The target was a DUF985 domain-containing protein, or possibly one domain of it. Its binding site combined strands and loops with a short helical stretch, and the starting minibinder met it mainly through its fourth helix.

Target sequence: MNTKAKHYIEKLQLKLHPEGGWFREVYRADETISSDHLPKRYGSARCFSTSIYFLLEGVQFSSFHKLKSDEQWHFYDGSPVIIYSINETGILETIKLGNNLADGEMFQTVIKRNTWFAAEIADKNSFALIGCTVAPGFEFDDFELAKRNELLKLYPKFKHIISKLTKT

Starting binder: SDSSDKIKEALEELAEIFKEQGEEKMAEVMEQILEDYKKIKSREDAEKMAKKAKKKYKLSDEEFYYLAMWFHIMFQRAREDR

Modelled complex:
């Protein structure tokens, strides 16, 4: 394990994520919006926002998934992160999250709701530490994990990246 | 493959992860859940079982959230839509 990644995991008290990587929720707003005042796609109340730390090391990746809410990603340290998204018109988009602006890396980005997206780090010998914020706040009903075969049927021309960044 | 068998295997793996990380309270919780894993037929069943564990073992909100997350992901991986 990378020494700096180990330091972050210990100091930030990160826990192993079921889909790979390490995370900890560090903020959950204590005020809520009732379902009557939220878009209809939410079946229950949501707090104003939630935030996590997220760390990927080596070959760990964030599997293709989608959320009912927008998610902001903020780069903190390490390797650039490559975010792959498939938009509503079926176009694969790629964003490099990192601190090397001359190479077109971005400190932060927003992944729009109802977008299939996945992420991996660019340097497999390294790690990346990221902040992720969801507003309205995250609930498990908002999360949909891609099933490889179903996503391949929808987007067969992206077979290589879908196969790479899904789990069976 | 039977989704109940996949759920059992995932629960066993989670129990070993808790043991390896020194989370003995959570490992005991997983052993109790494994006794009743065949009762888990839906995501709602998993949520009910997690709530019972929270009460029985006096889990903190953070411990409960972490357990609920693992159940949610395992159910999505194990369930076949038919």
């Amino acid at each position: 394990m990378n020494t700096k990644a180990k330091h972050y995991i210990e100091k930030l008290q990160l826990k192993l994520h079921p889909e790979g990587g390490w995370f900890r929720e560090v903020y959950r707003a204590d005020e809520t919006i009732s379902s009557d005042h939220l878009p209809k796609r939410y079946g229950s109340a949501r707090c104003f926002s939630t935030s996590i730390y997220f760390l990927l090391e080596g070959v760990q990746f964030s599997s293709f998934h989608k959320l009912k809410s927008d998610e902001q990603w903020h780069f903190y340290d390490g390797s650039p992160v490559i975010i792959y998204s498939i938009n509503e018109t079926g176009i694969l988009e790629t964003i490099k999250l990192g601190n090397n602006l001359a190479d077109g890396e971005m400190f932060q980005t927003v992944i729009k709701r109802n977008t299939w997206f996945a992420a991996e780090i660019a340097d497999k010998n390294s790690f990346a530490l990221i902040g992720c914020t969801v507003a309205p706040g995250f609930e498990f009903d908002d999360f949909e994990l891609a099933k490889r075969n179903e996503l391949l049927k929808l987007y067969p021309k992206f077979k290589h990246i879908i196969s790479k960044l899904t789990k069976t | 493959s039977d989704s109940s068998d996949k759920i059992k295997e995932a629960l066993e793996e989670l129990a070993e992860i808790f043991k390896e990380q020194g989370e003995e309270k959570m490992a005991e919780v997983m052993e109790q859940i494994l006794e009743d894993y065949k009762k888990i037929k839906s995501r709602e069943d998993a949520e009910k079982m997690a709530k019972k564990a929270k009460k029985k073992y006096k889990l903190s909100d953070e411990e409960f959230y972490y357990l609920a997350m693992w159940f949610h992901i395992m159910f999505q991986r194990a369930r076949e839509d038919r």

Every structure and outcome here was predicted by computation, and none was tested experimentally. Edited residues always belong to the binder, and the partners they touched to the target.

## Round 1: Tyr66→Phe + Gln76→Ile

Tyr66 lay against target Lys15, Leu16 and Phe23 and hydrogen-bonded to the Leu16 backbone. Gln76 bonded to the backbone of Phe143 and Leu145. The doubly edited form was predicted to grip less tightly than the parent. It could not be placed reliably. Both edits removed hydrogen-bonding groups, but neither could be blamed alone.

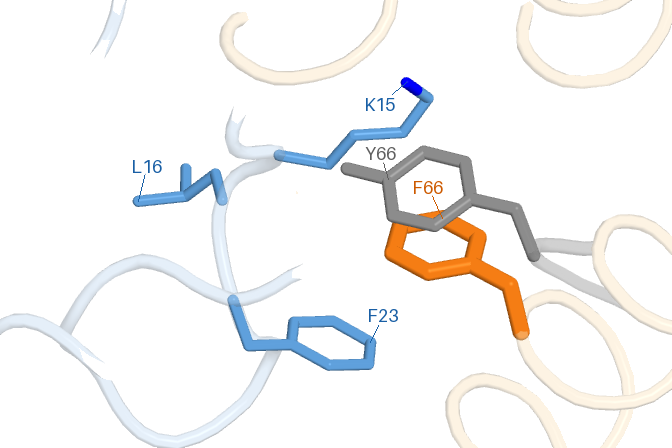
Tyr66→Phe beside Lys15, Leu16 and Phe23, with the old side chain gray, the new one orange and target residues blue. Each close-up shows one of several predicted models, with close polar atoms joined by dashes; the text follows the consensus of the predictions, so the two can differ.

## Round 2: Met69→Lys

Met69 rested on target Pro18, Phe23 and Phe140. The binder with lysine was expected to bind less avidly than the parent. Lys69 kept those neighbors and added His17, but probably paid for bringing a charge into a largely nonpolar patch.

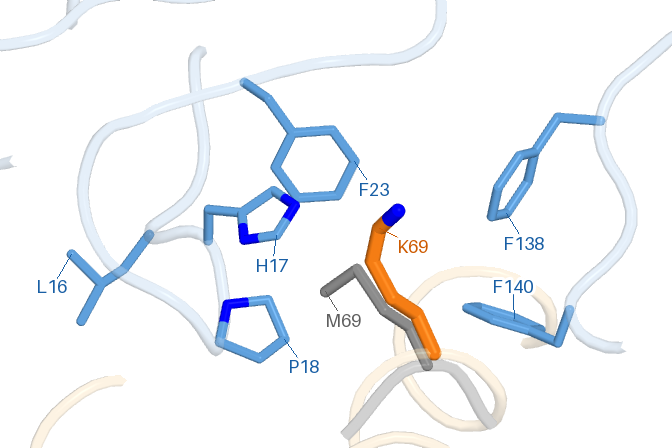
Met69→Lys among target His17, Pro18, Phe23 and Phe140.

## Round 3: Met69→Phe

The methionine on that patch next became aromatic. So edited, the binder was modelled to bind about as before, and the parent stayed. Phe69 additionally reached target His17, Phe138 and Phe143, yet the wider contact brought no evident benefit.

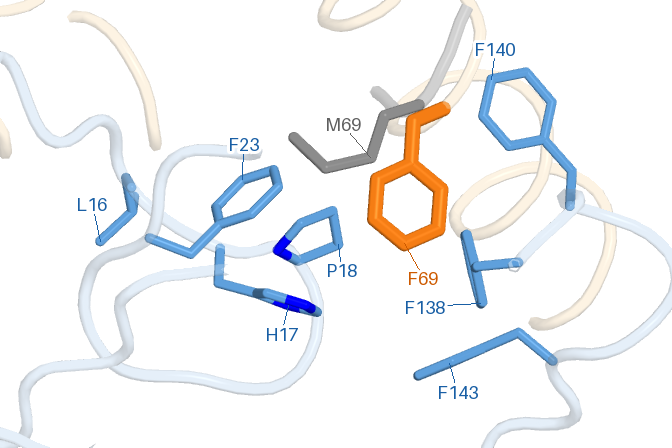
Met69→Phe with target Pro18, Phe23, Phe138, Phe140 and Phe143.

## Round 4: Gln76→Tyr

Gln76 touched target Phe143 besides bonding to its backbone and that of Leu145. The tyrosine form was predicted to grip about as tightly, and was not kept. Tyr76 left Phe143 but retained the Leu145 bond and leaned on Leu145 and Lys147, which may have compensated.

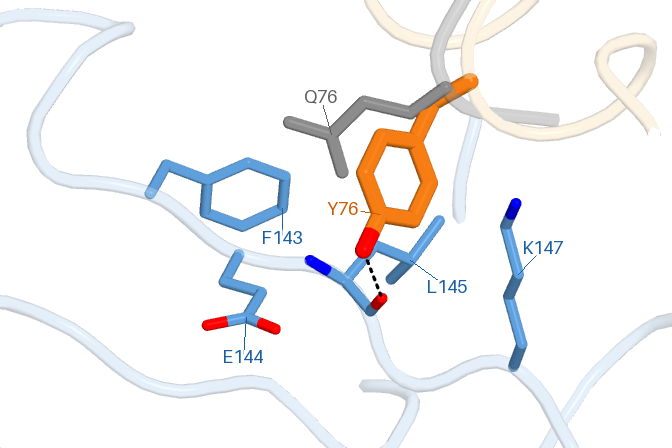
Gln76→Tyr beside target Phe143, Leu145 and Lys147.

## Round 5: Glu23→Gly + Glu62→Ile

Glu23 formed a salt bridge with target Lys15, while Glu62 only grazed Arg24. The binder with both edits was expected to bind far less avidly than the parent. No dependable placement emerged. Losing acids near basic target residues, or loosening a loop with glycine, could have contributed.

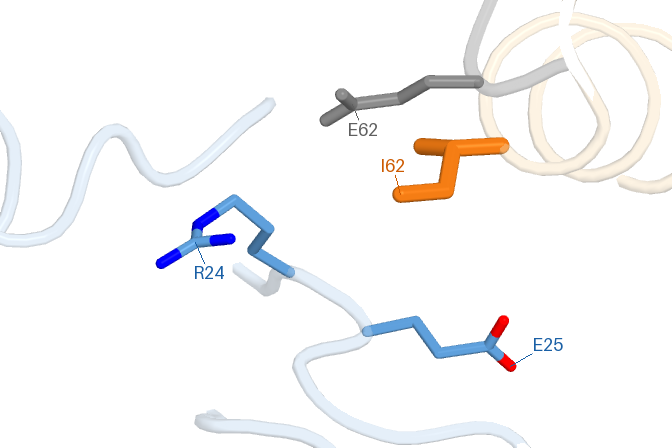
Glu62→Ile near target Arg24 and Glu25.

## Round 6: Met69→Lys + Asp81→Gln

Met69 covered target Pro18, Phe23 and Phe140, whereas Asp81 had no settled partner. Carrying this pair, the binder was modelled to bind less readily. Its position was uncertain. Lys69 had already been unfavorable alone, so the role of Gln81 remained unknown.

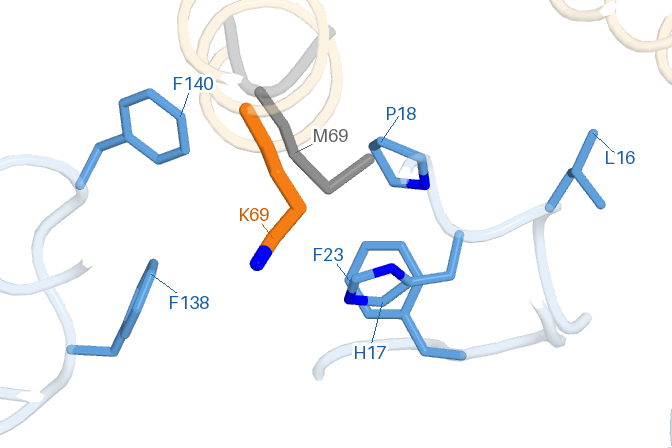
Met69→Lys near target Pro18, Phe23 and Phe140.

## Round 7: Tyr65→Arg

Tyr65 leaned on target Phe140. The arginine form was predicted to grip more tightly and became the parent. Arg65 made a salt bridge with Glu25 and lay against Arg28. The new charge pair apparently outweighed both the nearby like charge and the lost aromatic contact.

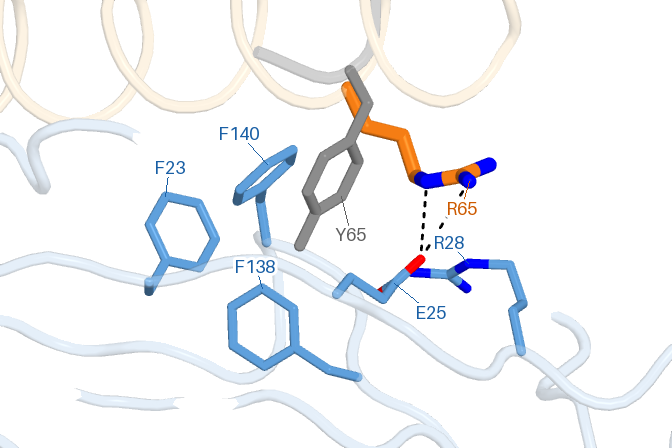
Tyr65→Arg with target Glu25, Arg28 and Phe140.

## Round 8: Ile73→Ser

Ile73 touched target Pro18, Glu19 and Phe143. The binder with serine was expected to bind about as avidly as the parent, which was retained. Ser73 lost Phe143, stayed on Pro18 and hydrogen-bonded to Glu19, suggesting that bulk was dispensable here.

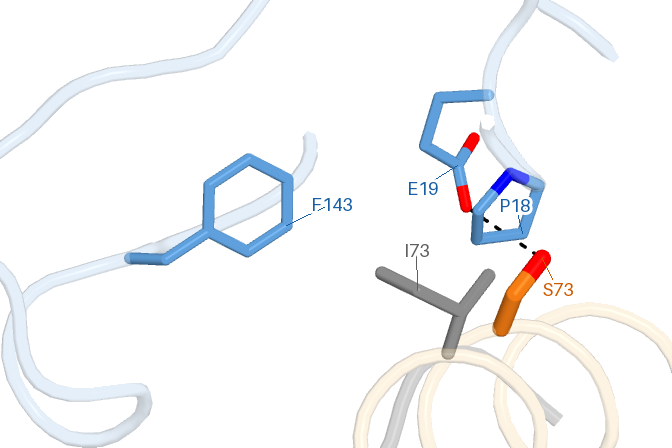
Ile73→Ser beside target Pro18, Glu19 and Phe143.

## Round 9: Tyr66→Arg + Ile73→Ala

Tyr66 met target Lys15, Phe23 and the Leu16 backbone, and Ile73 spanned Pro18, Glu19 and Phe143. With both replaced, the binder was modelled to bind much as before, so neither edit was kept. Arg66 held only Lys15, and Ala73 only Pro18. Binder Trp70 gained contact with target Leu16 and His17, perhaps offsetting the losses.

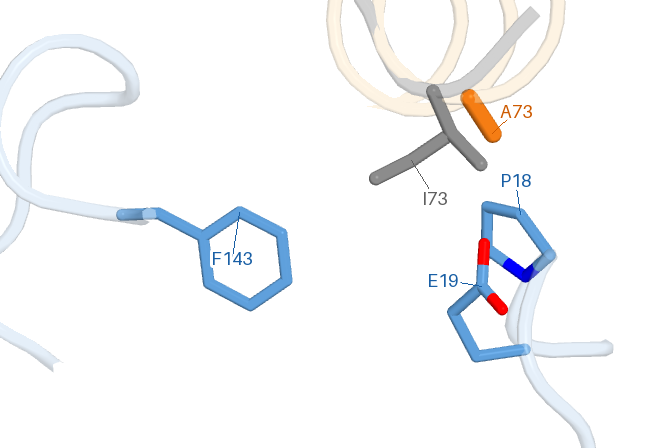
Ile73→Ala beside target Pro18, Glu19 and Phe143.

## Round 10: Glu80→Asp

Glu80, in the binder's tail, rested against target Lys147. The aspartate form was predicted to grip about as tightly, leaving the parent in place. The shorter acid scarcely reached Lys147 but preserved the negative charge, which may have sufficed.

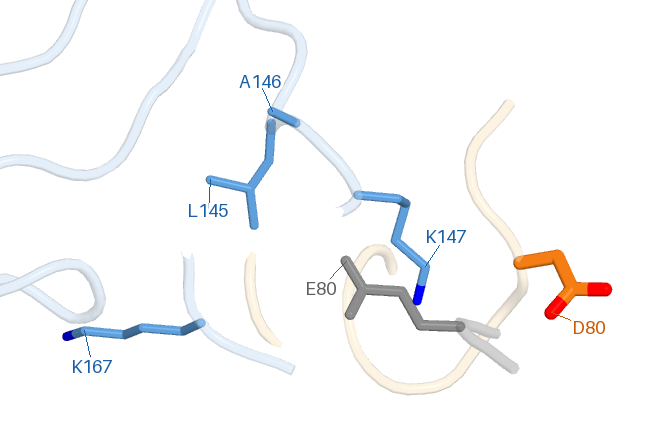
Glu80→Asp near target Lys147 and Lys167.

## Round 11: Leu14→Ala

Leu14, in the first helix, had no lasting contact with the target. The binder with alanine was expected to bind more avidly and became the parent. Ala14 likewise had no partner, although binder Gln76 gained contact with target Phe143 and binder Asp81 bonded to Asn149. The effect was presumably indirect, and the contacts did not establish its cause.

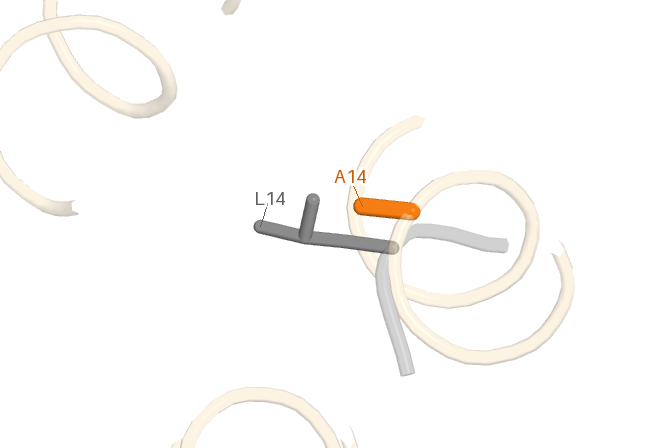
Leu14→Ala, with no target residue close enough to be drawn.

## Round 12: Met69→Ser

Met69 now lay across target His17, Pro18, Phe23 and Phe140. Given serine instead, the binder was modelled to bind as before, and methionine stayed. Ser69 touched only Phe140. Since both small and large neutral residues were tolerated, lysine's charge seemed the likeliest source of its penalty.

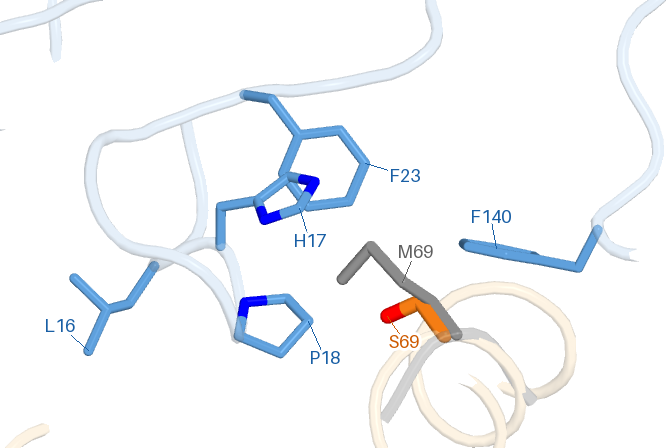
Met69→Ser among target His17, Pro18, Phe23 and Phe140.

## Round 13: Arg77→Tyr

Arg77 formed a salt bridge with target Glu19, touched Leu145 and Lys167, and made hydrogen bonds involving the backbone at Lys147 and Lys167. The tyrosine form was predicted to grip less tightly. Tyr77 still touched Glu19, Leu145 and Lys167, but without the salt bridge or hydrogen bonds, and binder Gln76 lost Phe143. Shape alone apparently could not replace these polar links.

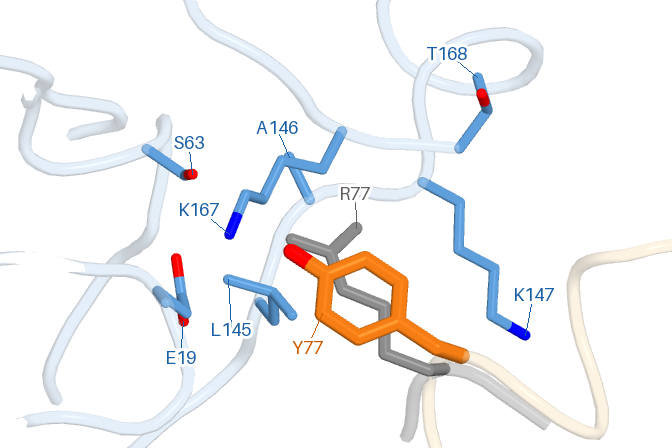
Arg77→Tyr with target Glu19, Leu145, Lys147 and Lys167.

## Round 14: Glu62→Met

Glu62 by now formed a salt bridge with target Arg24. The binder with methionine was expected to bind about as avidly as the parent, and was set aside. Met62 merely brushed Arg24 and Glu25, so that bridge seemed to contribute little.

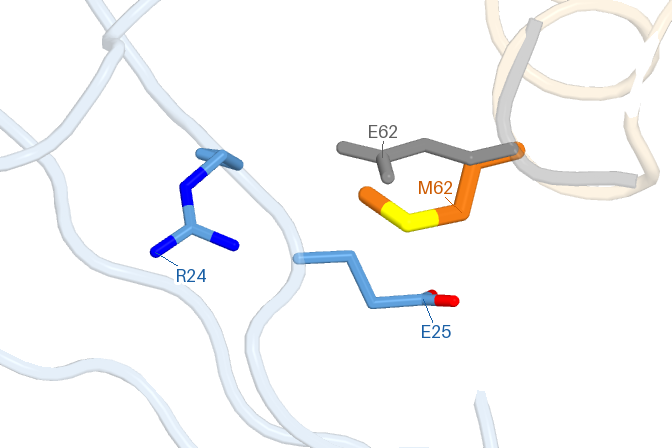
Glu62→Met near target Arg24 and Glu25.

## Round 15: Gln76→Arg

Gln76 nestled against target Phe143 and Leu145, hydrogen-bonding to the backbone of both. Bearing arginine there, the binder was modelled to bind less readily. Arg76 only skimmed Glu144, Leu145 and Lys147, and binder Arg77 and Arg79 lost their backbone bonds to Lys147. Unlike tyrosine, arginine kept no bond to this strand, which probably loosened the neighboring tail.

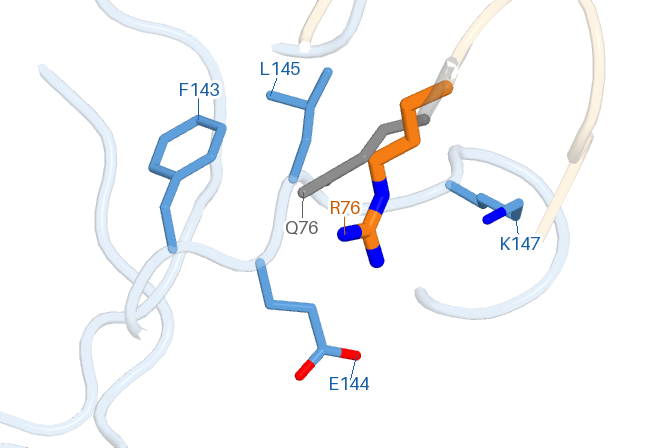
Gln76→Arg beside target Phe143, Glu144, Leu145 and Lys147.

## Round 16: Ser3→Thr + Ala68→Val

Ser3, in the first helix, had no steady partner, while Ala68 touched target Phe140. The doubly edited form was predicted to grip more tightly and became the parent. Thr3 remained without a partner, Val68 stayed on Phe140, and binder Asp81 exchanged its Asn149 bond for a salt bridge with Lys147. Valine may have covered the ring better, but the edits were never separated.

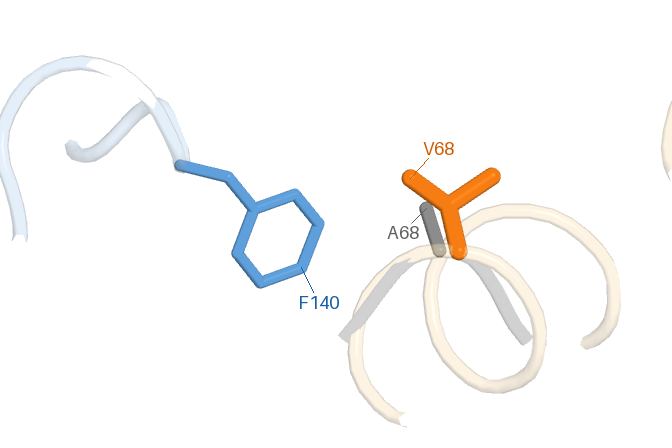
Ala68→Val against target Phe140.

## Round 17: Glu80→Asn

Glu80 now only grazed target Glu150. The binder with asparagine was expected to bind less avidly than the parent. Asn80 settled against Lys147, while binder Arg77 lost its bond to Lys147 and binder Arg79 its salt bridge with Glu150. Because aspartate had been tolerated, the negative charge may have helped organize the tail.

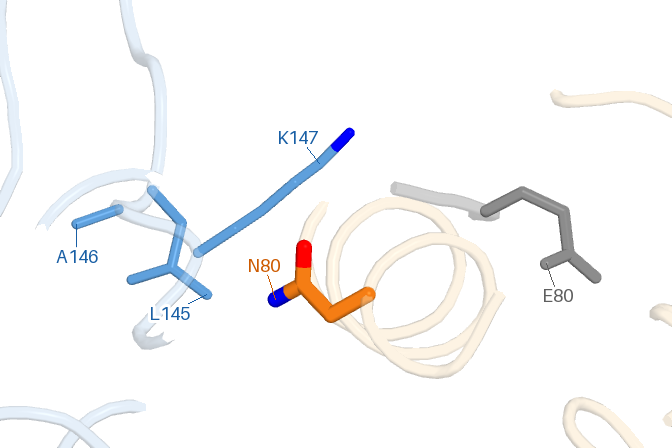
Glu80→Asn near target Leu145, Ala146 and Lys147, with the old binder laid onto the new pose.

## The resulting design

The best design came from round 16 and carried Ser3→Thr + Leu14→Ala + Tyr65→Arg + Ala68→Val. It was predicted to bind far better than the starting binder, with a confidently modelled interface.

Final binder: SDTSDKIKEALEEAAEIFKEQGEEKMAEVMEQILEDYKKIKSREDAEKMAKKAKKKYKLSDEEFRYLVMWFHIMFQRAREDR

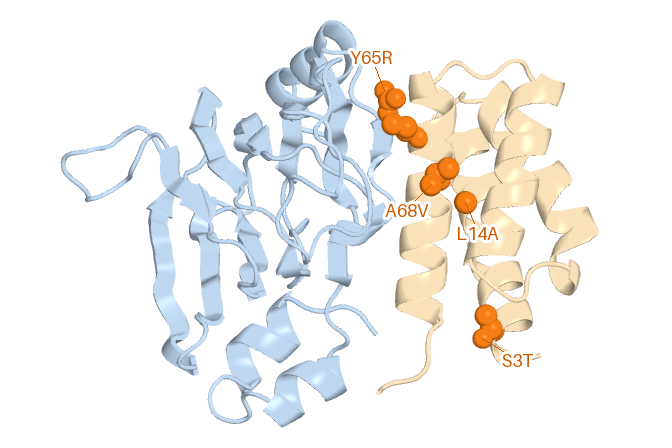
The whole final complex, with the target pale blue, the binder pale orange and side chains that differ from the start as orange spheres.

The predictions favored a fourth helix that covered the nonpolar patch around target Pro18, Phe23 and Phe140 and was anchored by polar contacts on either side. On the binder, they favored arginine at 65, facing target Glu25, and arginine at 77, facing Glu19. Position 76 suited a residue that could hydrogen-bond to the target backbone at Leu145, as glutamine and tyrosine did. Position 69 accepted neutral side chains of very different sizes, and position 80 either acid. Alanine at 14 helped without touching the target, while valine at 68 was supported only together with threonine at 3. Positions 62 and 73 were forgiving.

The edits to avoid, by these predictions, were lysine at 69, arginine at 76, tyrosine at 77 and asparagine at 80, along with the pairs Tyr66→Phe + Gln76→Ile and especially Glu23→Gly + Glu62→Ile. Well-placed charges and backbone hydrogen bonds appeared to count for more than added bulk.